# Substitutions in a minibinder against bis(5'-adenosyl)-triphosphatase

The surface of bis(5'-adenosyl)-triphosphatase from Agaricomycetes posed a familiar chemical problem. Greasy, polar and charged groups lay close together, and a binder had to cover them while repaying the cost of displacing water. A 69-residue helical minibinder was the starting point.

Target sequence: MMTALFFSTIEVTRQAFYRNALSYAIVNLKPIVPGHVLVIPTRPVLRLADLSPPELSSLMSAVQHVGKVVEHAYGADGLTIACQDGKAAGQTVPHVHFHLLPRRLQREPFANNDEIYPALEQAEGTLAHDMQSSQVPTAFKPEHTKPQPIKVDADEDRKPRTMEDMEKEALWLKTFFAE

Starting binder sequence: SVIKIMVDFLAYLLERAGMEEDAERVERAYEMGDDELMRFLEELLRRVDEDSDEAIQVKNILKRLRRRQ

All structures and outcomes here came from prediction, and none from an assay. Each mutant was built on, and compared with, the best design so far, called the baseline.

## Leucine in place of Gln57

The starting binder had no reliable placement on the target, so Gln57, in its fourth helix, had no known partners. Leucine in its place was predicted to be harmful. The mutant also lacked a dependable pose, leaving no contacts to explain the result.

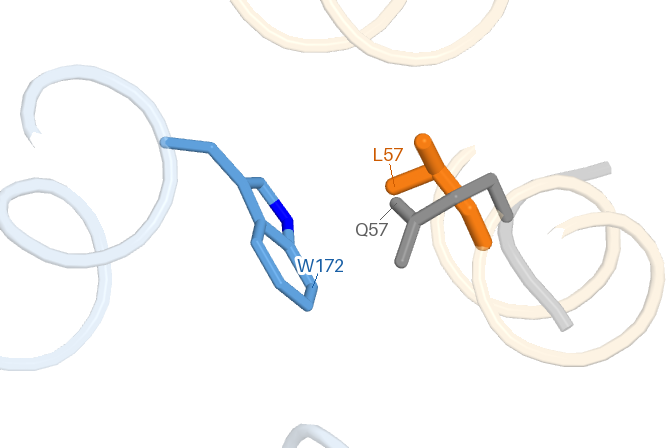
Leucine in place of Gln57 near target Trp172, with the old side chain gray, the new one orange and the target blue. Each close-up shows one of several predicted models, with close polar atoms joined by dashes; the description keeps to bonds found in a majority of the models.

## Histidine in place of Met6

Met6, in the first helix, likewise had no assignable contacts. The calculation strongly favored histidine here, and this mutant became the baseline. His6 packed against target Trp172, Thr175 and Phe176 and hydrogen-bonded to Thr175. A ring offering both a flat face and polar nitrogens probably suited this mixed patch and helped settle the pose.

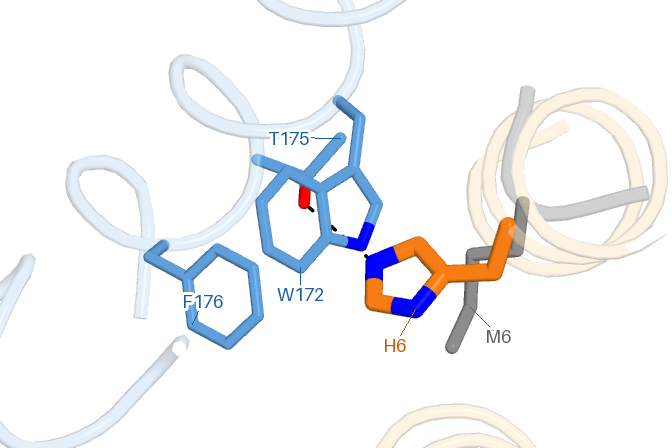
Histidine in place of Met6, with target Trp172, Thr175 and Phe176.

## Glutamine in place of Arg16

Arg16, farther along the first helix, only grazed target Lys159, Arg161 and Asp165. Glutamine was disfavored by the calculation. It lay instead against target Pro147 and Gln148, bonding to the latter's backbone. Arginine's reach or charge may have mattered more than its light contacts suggested.

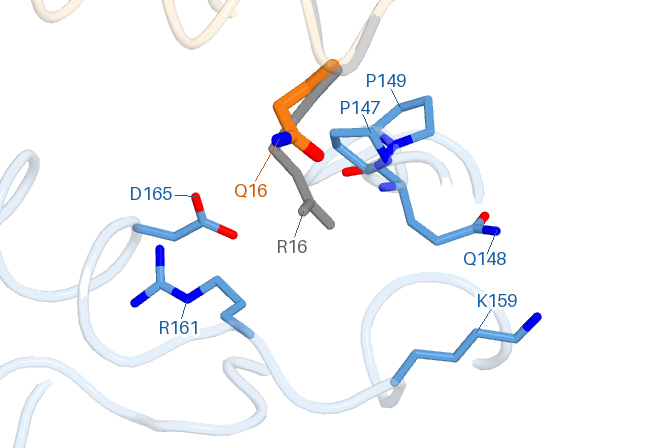
Glutamine in place of Arg16, with target Pro147, Gln148, Lys159, Arg161 and Asp165.

## Arginine in place of Tyr12

Tyr12 of the first helix rested on target Asp165 and Lys168. Arginine was predicted to be harmless, but was not kept. It formed salt bridges with target Glu164 and Asp165, and neighboring binder residues gained contacts. However, binder Asp49 and Asp53 lost their salt bridges to target Arg107 and Arg104, so gains and losses may have canceled.

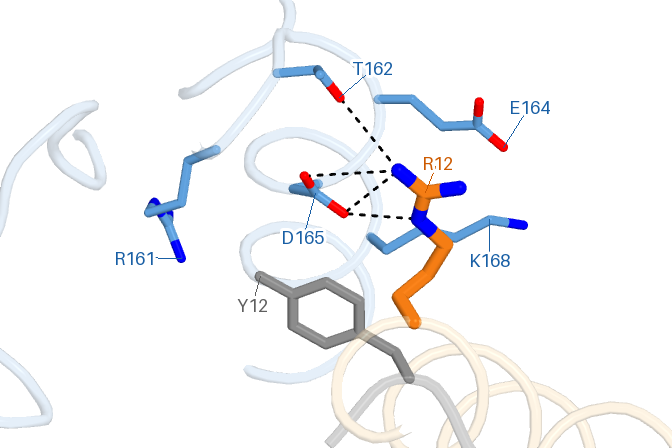
Arginine in place of Tyr12, with target Glu164, Asp165 and Lys168.

## Tyrosine in place of Asp51

Asp51, in a binder loop, touched target Arg107 and made backbone hydrogen bonds with it and Arg104. Tyrosine was predicted to be helpful and joined the baseline. It kept the bond to Arg104 and packed against both Gln106 and Arg107. The broad ring probably covered these long target side chains better than aspartate could.

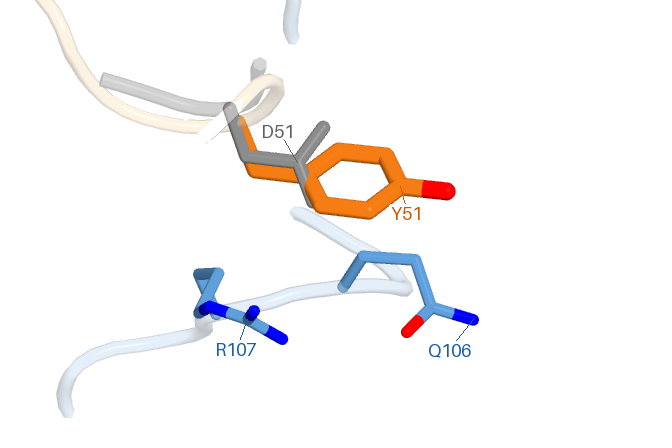
Tyrosine in place of Asp51, with target Gln106 and Arg107.

## Valine in place of Ile5

Ile5 of the first helix sat against target Leu171, Trp172 and Thr175. Valine made no appreciable difference to the prediction, and isoleucine stayed. The smaller branched side chain reached the same partners, suggesting that the extra carbon was dispensable.

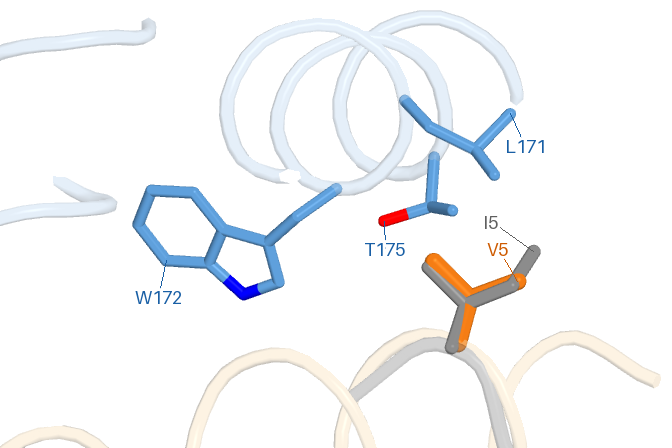
Valine in place of Ile5, with target Leu171, Trp172 and Thr175.

## Arginine, glutamate and lysine in place of Tyr12, Arg16 and Arg64

In the baseline, Tyr12 lay on target Asp165 and Lys168, Arg16 bonded to the backbone of target Lys159, and Arg64 of the fourth helix brushed target Thr175 and Phe176. The triple substitution was predicted to be very harmful.

Arg12 paired with Asp165, but Glu16 brought a negative charge close to that same carboxylate. Lys64 found no lasting partner, and binder Tyr51 lost its bond to target Arg104. Repulsion was a plausible cause, especially as Arg12 alone had been tolerated earlier, but no mutant isolated Glu16.

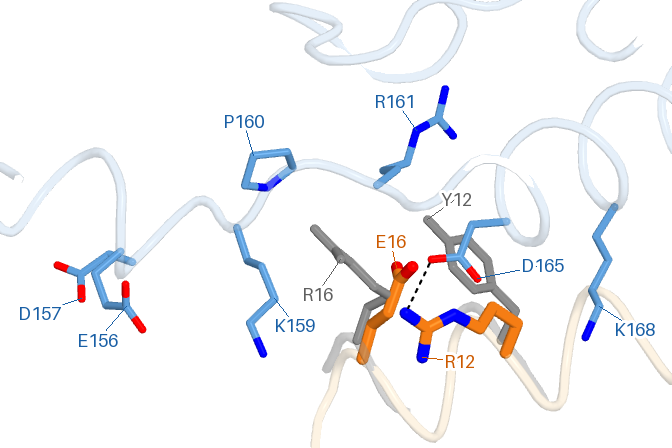
Arginine in place of Tyr12 and glutamate in place of Arg16, with target Lys159, Asp165 and Lys168.

## Tyrosine in place of Arg16

This substitution removed only Arg16, the hydrogen-bond donor to the backbone of target Lys159. The calculation disfavored it. Tyrosine packed against target Arg158 without restoring the bond. As with glutamine, new packing apparently could not replace a long, positive side chain.

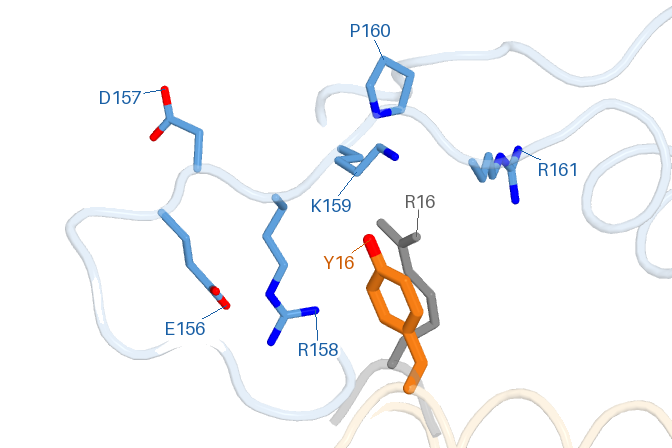
Tyrosine in place of Arg16, with target Arg158 and Lys159.

## Methionine in place of Gln57

Gln57 now packed on target Trp172 and hydrogen-bonded to it and to the backbone of target Ala73. Methionine was predicted to be harmless, though it was not adopted. It preserved the packing without the bonds, suggesting that a neutral, unbranched chain against the indole ring was enough.

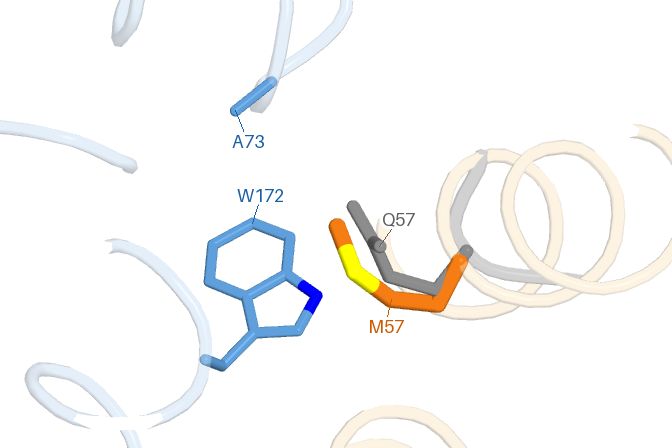
Methionine in place of Gln57, with target Ala73 and Trp172.

## Phenylalanine in place of His6, arginines in place of Asp53 and Ile56

His6 held the target patch around Thr175. In the fourth helix, Asp53 touched target Pro34 and paired with Arg104, while Ile56 lay on target Tyr74 and Gly75. Together, the three substitutions were predicted to be harmful.

Phe6 lost the bond to Thr175 and the contact with Phe176. Arg53 gave up the salt bridge and lay against target Asp153, while Arg56 bonded to the backbone of target His72 and Ala73. The lost polar pairings may have outweighed the new ones, but no single substitution could be blamed.

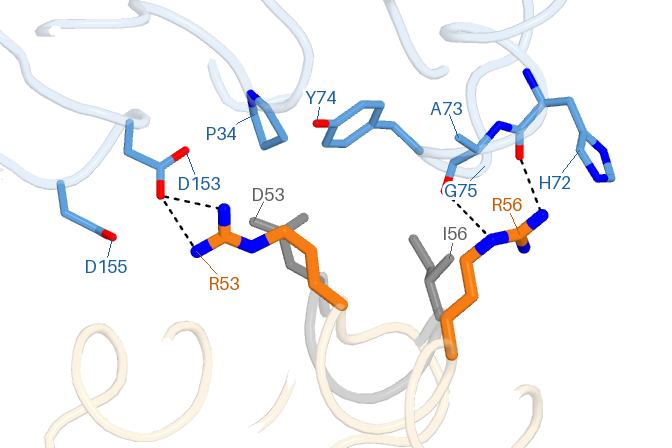
Arginines in place of Asp53 and Ile56, with target Pro34, His72, Ala73, Gly75 and Asp153.

## Phenylalanine in place of Tyr12

Phenylalanine removed just the hydroxyl from Tyr12, which packed on target Asp165 and Lys168. This mutant was disfavored by the calculation. The ring kept both partners, and binder Asn60 even gained a bond to target Ala73, so the contacts did not explain the decline. Since arginine had been tolerated, this charged patch may have preferred a polar tip.

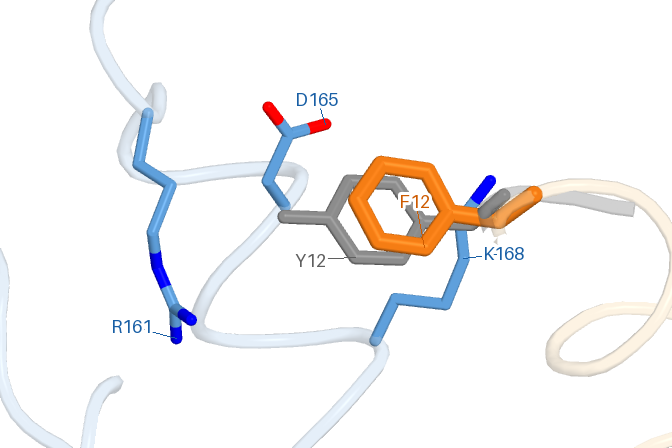
Phenylalanine in place of Tyr12, with target Arg161, Asp165 and Lys168.

## Isoleucine in place of Glu20

Glu20, in the second helix, had no persistent contact with the target. Isoleucine left the prediction essentially unchanged and was not retained. It found no partner either.

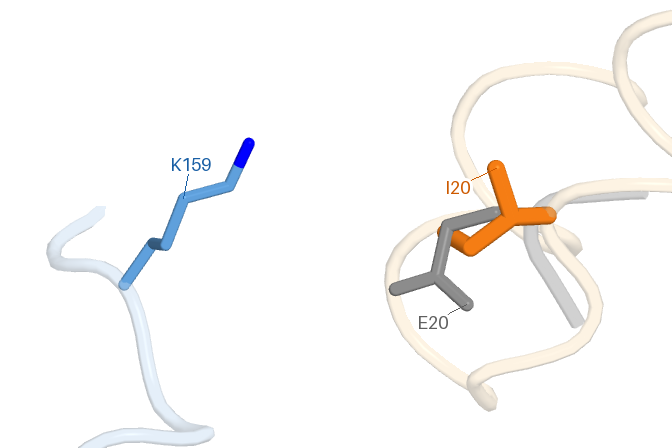
Isoleucine in place of Glu20, with target Lys159.

## Leucine in place of Glu20

The same unengaged glutamate was next replaced by leucine. This too was predicted to be harmless and was set aside. Leucine made no steady contact, so the position probably lay outside the working interface.

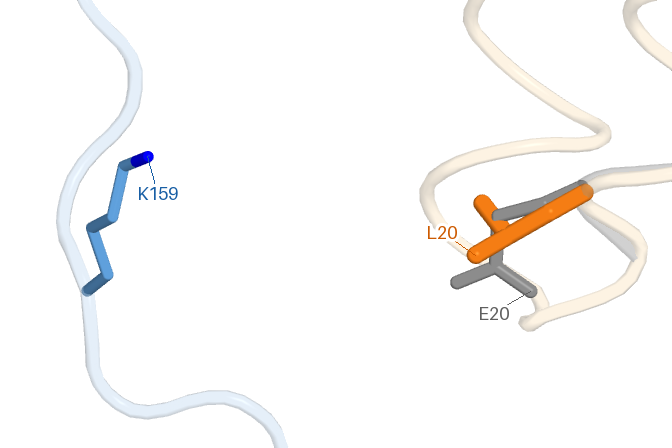
Leucine in place of Glu20, with target Lys159.

## Asparagine in place of Ile56

Ile56 covered target Tyr74 and Gly75. The calculation favored asparagine, which was carried forward. Asn56 still touched Tyr74 and added a hydrogen bond to the backbone of target Ala73. Binder Asn60 also bonded to that backbone, while Gln57 let go of it. A short amide probably matched the exposed peptide groups better than a hydrocarbon did.

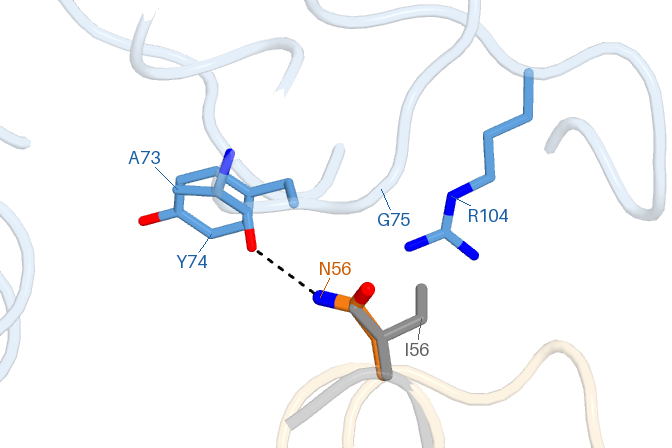
Asparagine in place of Ile56, with target Ala73, Tyr74 and Gly75.

## Lysine in place of Gln57

Gln57 still packed against and bonded to target Trp172. Lysine was predicted to be harmful. It kept only the packing, and binder Asp53 lost contact with target Pro34 and Arg104. Methionine had dropped the same hydrogen bond without penalty, so the added charge or the disturbance at Asp53 was the likelier cause.

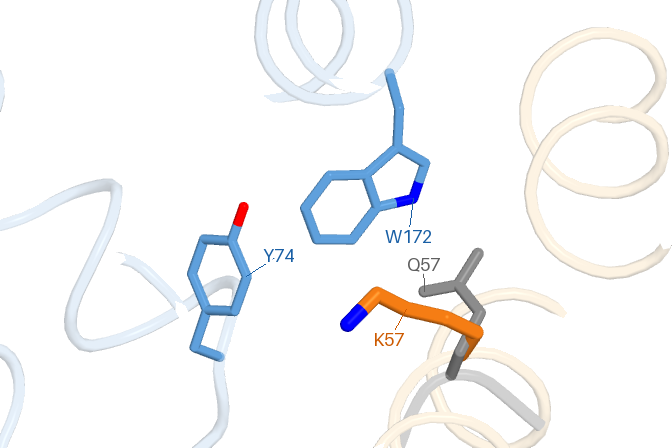
Lysine in place of Gln57, with target Tyr74 and Trp172.

## Alanines in place of Val26 and Met32, histidine in place of Asn60

Val26 and Met32, in the second helix, had no regular target partners. Asn60, in the fourth, bonded to the backbone of target Ala73. The combination was predicted to be helpful and became the baseline.

His60 kept that bond and packed against target His72, Ala73 and Phe176, while neither alanine engaged the target. Binder Tyr12 gained a hydrogen bond to target Arg161, although Tyr51 lost its bond to target Arg104 and Asn56 its packing on target Tyr74. The histidine ring offered a plausible explanation, but it was never tested alone.

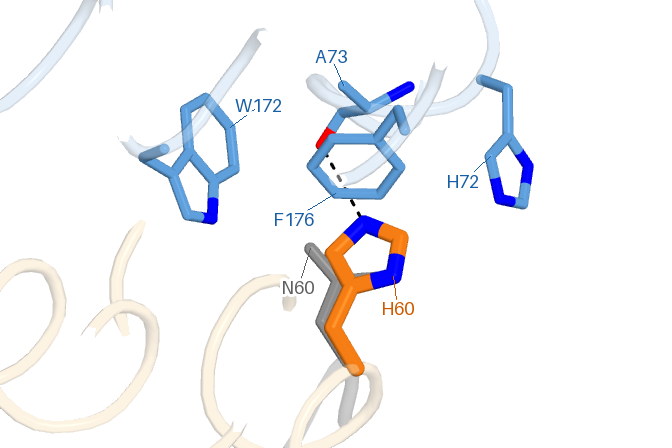
Histidine in place of Asn60, with target His72, Ala73 and Phe176.

## Leucine in place of Arg64

Arg64 now formed a salt bridge with target Glu179. The calculation was indifferent to leucine, and arginine remained. Leu64 made no lasting contact, which suggested that the ion pair, at the very end of the target chain, contributed little.

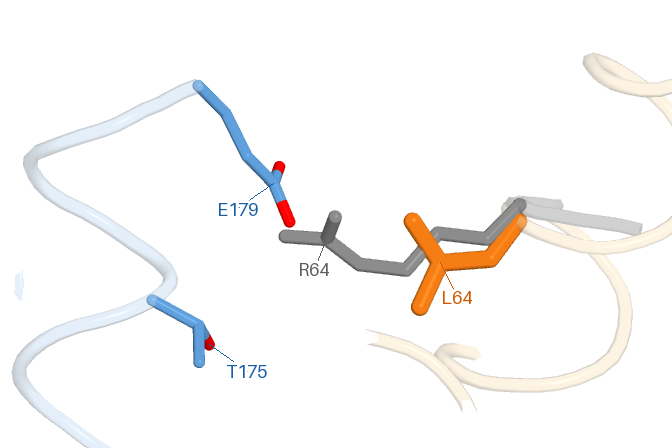
Leucine in place of Arg64, with target Thr175 and Glu179.

## Isoleucine in place of Val48

Val48, in a binder loop, did not consistently touch the target. Isoleucine was predicted to be harmless and was not kept. Its extra carbon apparently had nothing on the target to reach.

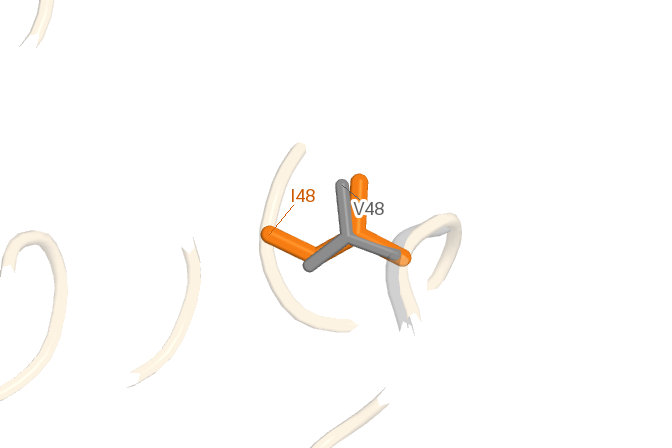
Isoleucine in place of Val48, with the old binder laid onto the new pose and no target residue near enough to draw.

## What the predictions favored at this site

The best design carried His6, Ala26, Ala32, Tyr51, Asn56 and His60. The calculation strongly favored it over the start and placed it confidently on the target.

Final binder sequence: SVIKIHVDFLAYLLERAGMEEDAERAERAYEAGDDELMRFLEELLRRVDEYSDEANQVKHILKRLRRRQ

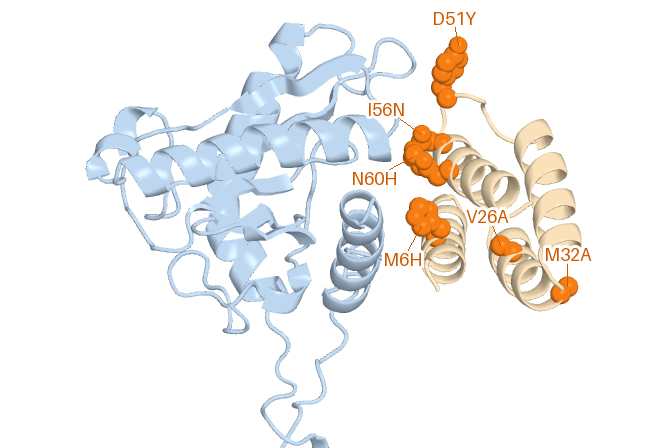
The final complex, with the target pale blue, the binder pale orange and the substituted side chains as orange spheres.

The modeled interface centered on the target helix bearing Trp172, Thr175 and Phe176. Binder Val2, Ile5, Phe9 and Gln57 packed along it, and histidine at position 6, combining a ring with a hydrogen bond, brought the largest predicted gain. Position 5 accepted either branched hydrocarbon tried, and position 57 accepted glutamine or methionine.

Around this center, the predictions favored hydrogen-bonding side chains at binder positions 56 and 60, facing the backbone of target Ala73, and tyrosine at 51 against target Gln106 and Arg107. They preferred tyrosine or arginine at 12 and arginine at 16. Binder Asp49 and Asp53 complemented target Arg107 and Arg104, though neither was tested alone.

The predictions argued against phenylalanine at 12, lysine or leucine at 57, and replacing Arg16. Less certainly, they warned against placing an acid near target Asp165 or reversing the charge at binder position 53. Hydrophobic substitutions at binder positions 20, 48 and 64 offered no predicted benefit.